Q: What surface of the target does this binder cover?

A: The target is a nucleotidyltransferase from Verrucomicrobiota. The 63-residue minibinder covers a stretch of helices, strands and loops where exposed hydrophobic side chains lie beside charged ones, mainly using its first and third helices. Every structure and effect on binding here is computed, not measured.

Q: The target sequence is: MKNKHTILQIIRGIEPEIRDFGVANLWMFGSAARDETIIHDVDFLVEFVDRPSFMAFMNLKFFLEEKIGMPVDLFTKQSCPDRFMRRIKSDLLHVA

The starting binder is: RLNLTDRHVAAFQRRIRKMRKLSGEPPEPIPTPAQVRRLSADELMRLLENPSPAKLAEILRAQ

Predicted starting complex, target first:
């Protein structure tokens, strides 16, 4: 199990690869962003330069899981409803 | 049709449940593994973008 600092260091080290997936911006939210004592998964909000294919979206999720070594839940900024955004906005941490 | 692995199907179902929870939508129904495997790439992306039960029902009716 990794903490917030370690997760952020991993992301910093793979930023070029993240960009190669067509990512414009990436935010972390939820328990990892709040640096809770127990973090079981890592939640990301992603903004792509262009709308991804289904497989491109899934490949980014699996890539992040491989590098972080923890389950990842990935959400697109472009399709998030206002209620979803309101719920996570206070947690958002820009990481790439 | 995509040749989805079990890992893809489980990840898709998990994503729908999590998105509905954060959006305040009902958690059920989710598509079964058989239903997921029958969906086109475009239908899968549309459900990722709008995972509501209403959108699922709409997409499944068009099958």

The first trial pairs Ala41Gly in helix 3 with Asn50Asp in a loop. Ala41 grazes target Phe54, and Asn50 has no lasting contact. Will these edits let the binder engage the target more strongly?

A: Yes, more strongly, by prediction, and both enter the running best. Gly41 still only grazes target Phe54 and Asp50 finds no steady partner, so the contacts don't explain the gain.

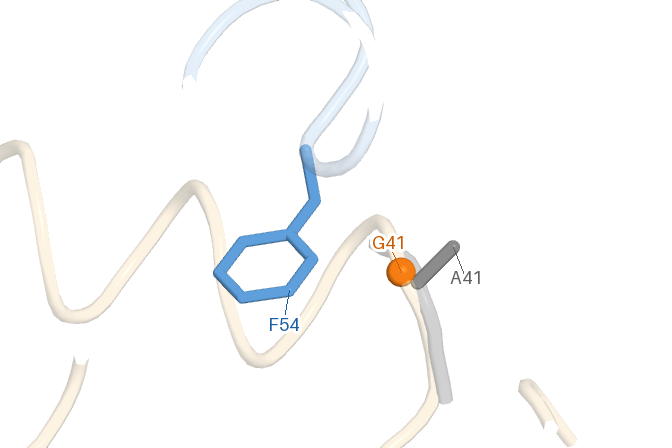
Ala41Gly beside target Phe54, with the old side chain gray, the new one orange and target residues blue. In every panel, a dashed line is a polar contact in that particular model; some don't hold up in repeat predictions, and the text doesn't count them.

Q: Binder loop residue Leu2 rests on target Phe54 and Met55, while Arg46 in helix 3 brushes target Arg51. Tell me plainly whether Leu2Trp with Arg46Glu helps or harms binding.

A: It harms predicted binding greatly, and both edits are dropped. The new residues keep the same neighbours, but binder Asp42 loses its salt bridge to target Arg51. That loss or tryptophan's bulk may be responsible.

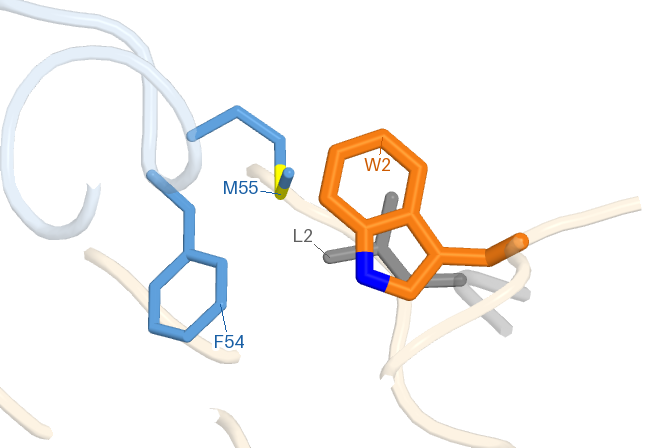
Leu2Trp with target Phe54 and Met55.

Q: Binder Leu4, also in a loop, lies against target Phe54. How would binding shift with Leu4His?

A: It would likely weaken sharply, so Leu4 stays. In the model, His4 only skims target Met55 and Asn59, and binder Leu2 loses its hold on target Phe54 and Met55. Leucine probably anchors this loop in a way the more polar histidine cannot.

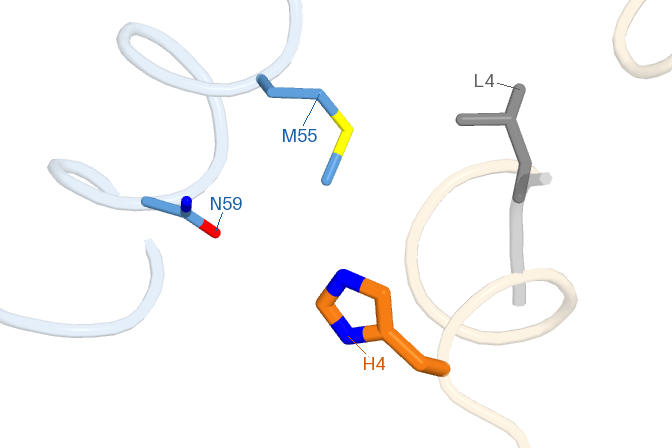
Leu4His near target Met55 and Asn59, with the old binder laid onto the new pose.

Q: In binder helix 3, Leu44 touches target Phe54, and Met45 covers target Pro52, Ser53 and Phe54. True or false: with Leu44Met and Met45Arg, the binder no longer binds as well as the running best.

A: True, it is predicted to bind far less well, and neither edit is kept. The binder cannot be placed reliably, so there are no new contacts to read. Arginine may be unwelcome on a hydrophobic patch beside target Arg51, though either edit could be responsible.

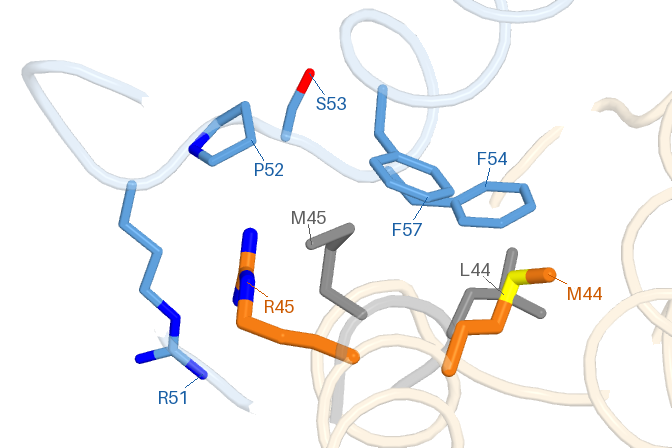
Met45Arg and Leu44Met with target Arg51, Pro52, Ser53, Phe54 and Phe57.

Q: Glu49 in binder helix 3 forms a salt bridge with target Arg51 and touches target Ser79. What happens to binding with Glu49Asp?

A: Binding is expected to stay level, and Glu49 remains. The shorter aspartate keeps the bridge but leaves target Ser79, suggesting that this second contact matters little.

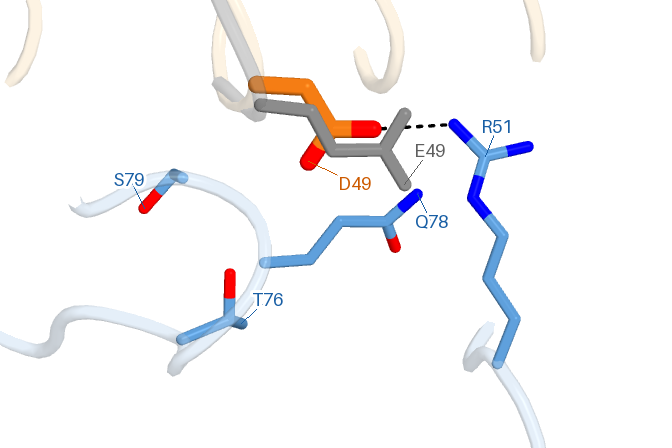
Glu49Asp with target Arg51, Thr76, Gln78 and Ser79.

Q: Leu48, in the same helix, sits against target Phe54 and Phe57. Categorise Leu48Ile: affinity-enhancing, affinity-reducing or affinity-neutral.

A: Affinity-neutral in the prediction, so Leu48 stays. Isoleucine meets both rings, while binder Arg15 and Met45 pick up target Phe57 and Arg15 leaves target Phe75. A similarly sized aliphatic side chain seems to serve equally well.

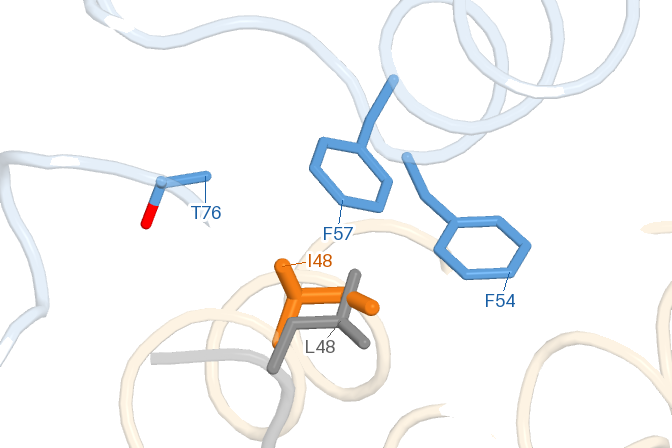
Leu48Ile with target Phe54, Phe57 and Thr76.

Q: Lys18 in binder helix 1 pairs with target Asp43 and Asp73 and lies along target Phe75. Binder Leu44 touches target Phe54. Will Lys18Arg with Leu44Lys let the binder engage more strongly?

A: No, much less strongly, as modelled, and both are discarded. Arg18 keeps those contacts and adds a salt bridge to target Asp41, while Lys44 still meets target Phe54. A charge on that hydrophobic patch is the likelier cost, but neither edit is tested alone.

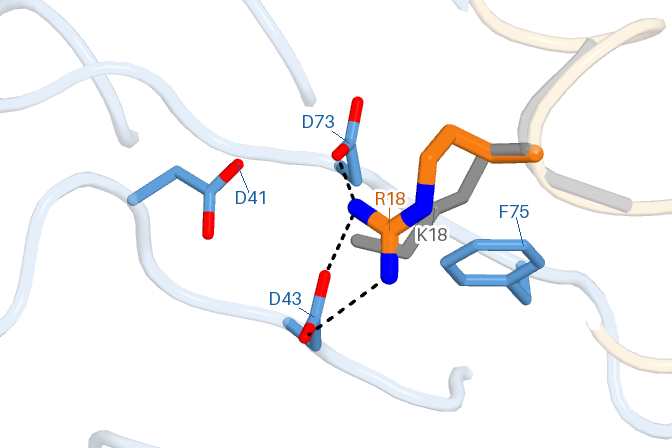
Lys18Arg with target Asp41, Asp43, Asp73 and Phe75.

Q: Arg15 in binder helix 1 hydrogen-bonds to the backbone of target Leu74 and leans on target Phe75. Tell me plainly whether Arg15His helps or harms.

A: It helps predicted binding and joins the running best. His15 keeps both interactions, and binder Ala11 and Leu48 now reach target Met58. A compact ring doing the same job may let the helices settle closer.

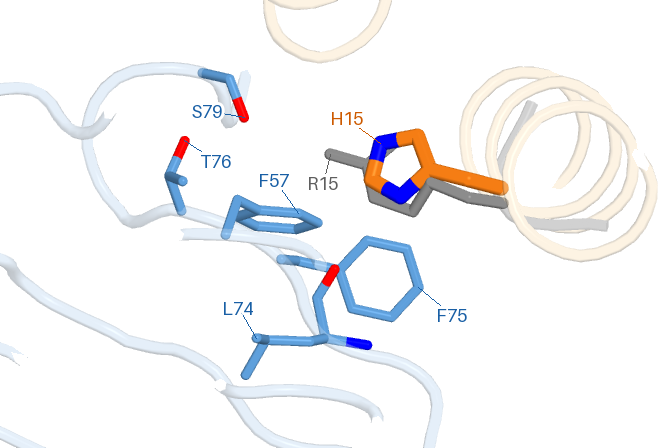
Arg15His with target Phe57, Leu74 and Phe75.

Q: Ser23 in binder helix 1 lightly touches target Pro81, Arg83 and Phe84, and binder Met45 still covers target Pro52 through Phe54. How would binding shift with Ser23Arg and Met45Trp?

A: It is predicted to weaken, so neither carries forward. Arg23 meets target Pro81 and hydrogen-bonds to the backbone of target Ser79. Trp45 lies on target Arg51, Pro52, Phe57 and Thr76, leaving Phe54. Binder His15 loses target Phe75, and binder Lys21 loses its backbone hydrogen bond to target Arg87. The larger side chains may gain contacts by displacing better ones.

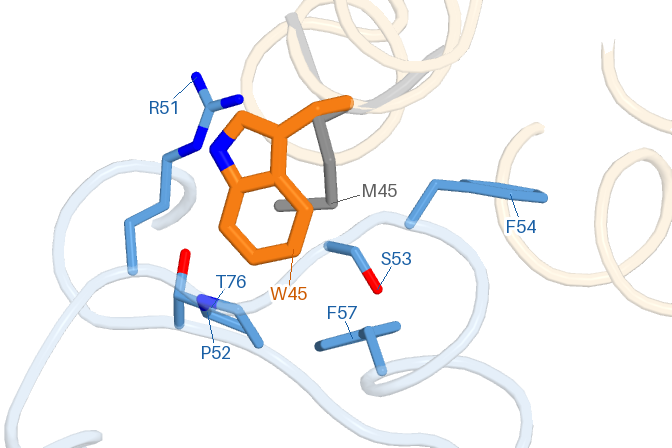
Met45Trp with target Arg51, Pro52, Phe54, Phe57 and Thr76.

Q: Binder Ser23 has only those light contacts, and binder Arg46 just reaches target Arg51. True or false: with Ser23Thr and Arg46Lys, the binder no longer binds as well as the running best.

A: False; it is expected to bind about as well, and the running best is unchanged. Thr23 nestles against target Pro81 and Phe84, with a backbone hydrogen bond to target Arg83, while Lys46 stays marginal. These conservative edits seem tolerated, but the added contacts bring no evident gain.

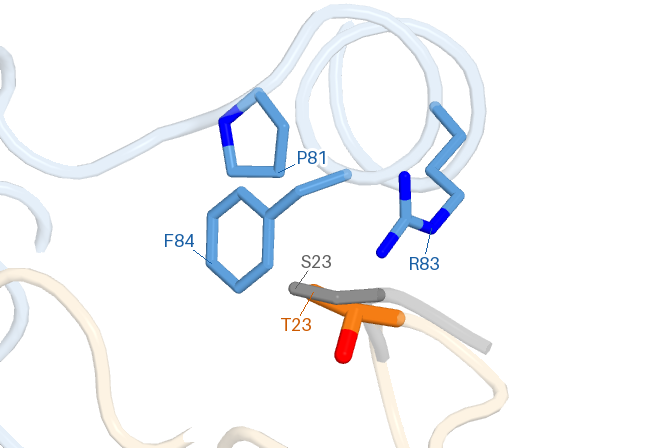
Ser23Thr with target Pro81, Arg83 and Phe84.

Q: His8 in binder helix 1 sits among target Met55, Met58 and Phe62. What happens to binding with His8Asp?

A: Computed binding deteriorates, so His8 stays. Asp8 hardly reaches those residues, and binder Ala11, Phe12 and Leu48 lose target Met58. A short, charged side chain is probably a poor substitute for a ring on this nonpolar surface.

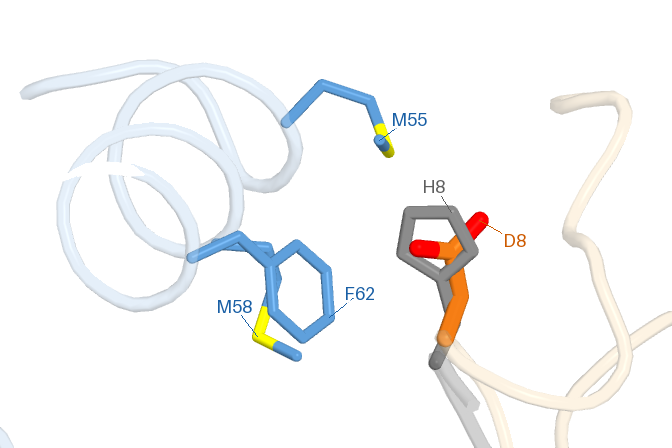
His8Asp with target Met55, Met58 and Phe62.

Q: Next door, binder Arg7 lies across target Phe62 and forms a salt bridge with target Glu65. How would you categorise Arg7Glu?

A: Affinity-reducing, by prediction, and it is dropped. Glu7 still touches target Phe62 but puts a negative charge beside target Glu65, presumably turning attraction into repulsion. The same contacts with target Met58 disappear again.

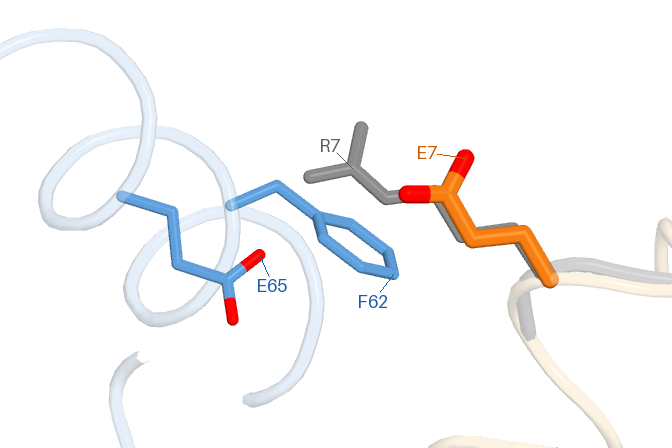
Arg7Glu with target Phe62 and Glu65.

Q: Binder Arg7 keeps its bridge, then, and Ala11, a turn along, fits against target Met58, Lys61 and Phe62. Will Arg7His with Ala11Arg let the binder engage more strongly?

A: No, far less strongly in the model, so neither is kept. His7 retains target Phe62 but loses the bridge. Arg11 takes over target Glu65 and hydrogen-bonds to the backbone of target Val72, yet presses against the positive target Lys61. Binder His8 also loses target Met55 and Met58. Crowding and repulsion may outweigh the new bonds, though the edits' shares are unknown.

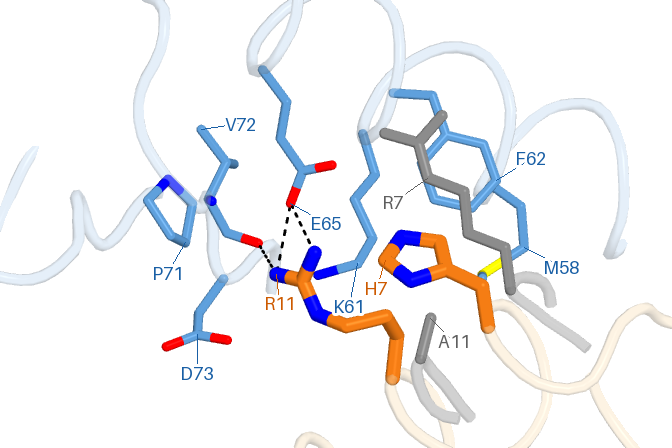
Ala11Arg and Arg7His with target Met58, Lys61, Phe62, Glu65 and Val72.

Q: Binder Met45 covers target Pro52 through Phe54, and binder Leu48 touches target Phe54, Phe57 and Met58. Plainly, does Met45Glu with Leu48His help or harm?

A: It harms predicted binding, and both are set aside. Glu45 gains a salt bridge to target Arg51 and a hydrogen bond to the backbone of target Phe54, and His48 keeps both rings. However, binder Leu2 and Leu4 leave target Phe54, and binder His15 loses its bond to target Leu74. The polar gains seem not to repay the disturbed fit.

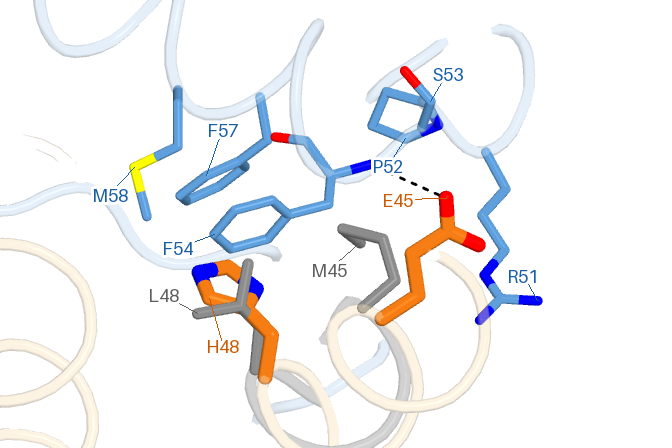
Met45Glu and Leu48His with target Arg51, Phe54, Phe57 and Met58.

Q: Phe12 in binder helix 1 touches target Phe54 and Met58, as does binder Leu48, which also meets target Phe57. How would binding shift with Phe12Trp and Leu48Phe?

A: It is expected to weaken, so the running best stands. Both new rings keep their aromatic partners but miss target Met58. Binder Ala11 loses target Lys61, and binder Met45 loses target Pro52. Together the bigger rings may overfill the space.

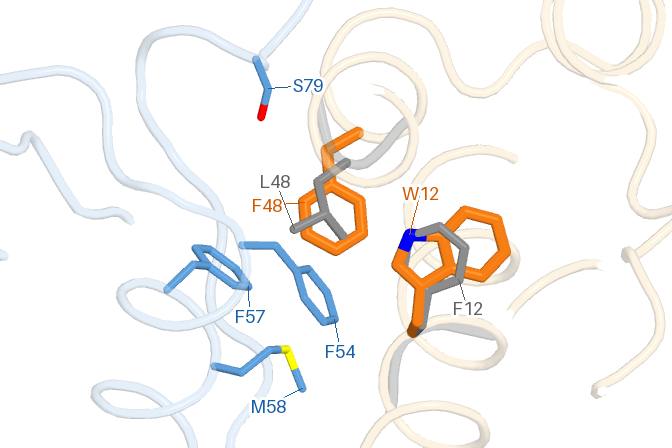
Leu48Phe and Phe12Trp with target Phe54, Phe57 and Met58.

Q: Met19 in binder helix 1 rests on target Phe75 and Phe84. True or false: with Met19Trp, the binder no longer binds as well as the running best.

A: False; it is predicted to bind better, and the edit is kept. Trp19 holds both rings, adds target Pro81 and hydrogen-bonds to the backbone of target Ser79. Binder Ala11 and Leu48 lose target Met58, and binder Glu49 loses target Ser79. This site appears to have room for a broad ring that can also donate a hydrogen bond.

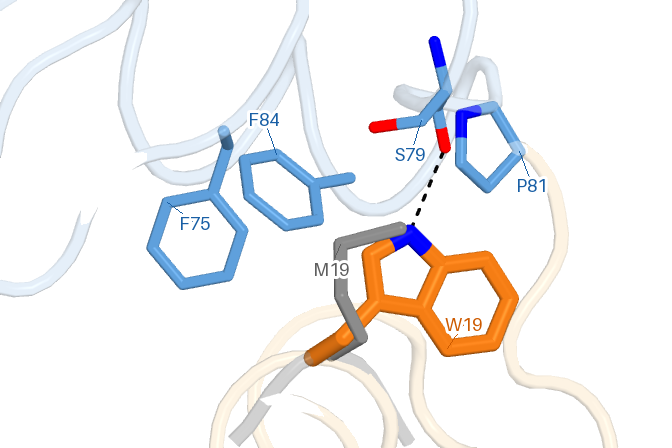
Met19Trp with target Phe75, Ser79, Pro81 and Phe84.

Q: Which design comes out best overall?

A: The one carrying Ala41Gly, Asn50Asp, Arg15His and Met19Trp. It is predicted to bind far better than the start, with a confidently modelled interface.

Its sequence is: RLNLTDRHVAAFQRHIRKWRKLSGEPPEPIPTPAQVRRLSGDELMRLLEDPSPAKLAEILRAQ

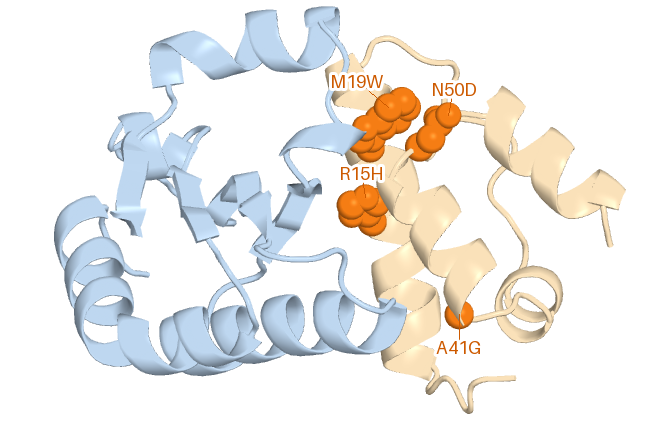
The whole final complex, with the target pale blue, the binder pale orange and side chains that differ from the start as orange spheres.

Q: What does this target want from a binder?

A: The predictions favor hydrophobic cover around target Phe54, Met55 and Phe57, supplied by binder Leu2, Leu4, Phe12, Leu44, Met45 and Leu48, with isoleucine tolerated at 48. Along binder helix 1, they favor His8 on the nonpolar patch, probably a small residue at 11, and rings that hydrogen-bond to the target's backbone: histidine at 15 and tryptophan at 19.

Around these, they favor complementary charges. Binder Arg7 faces target Glu65, binder Arg14 and Lys18 face the target's Asp41, Asp43 and Asp73 cluster, and acids at binder 42 and 49 face target Arg51.

They argue against a polar residue at binder 4 and acids at 7 or 8. Less certainly, because those edits come in pairs, they also argue against added charge or bulk around target Phe54. An extra salt bridge or hydrogen bond is no assurance of better predicted binding, especially when existing packing is disturbed.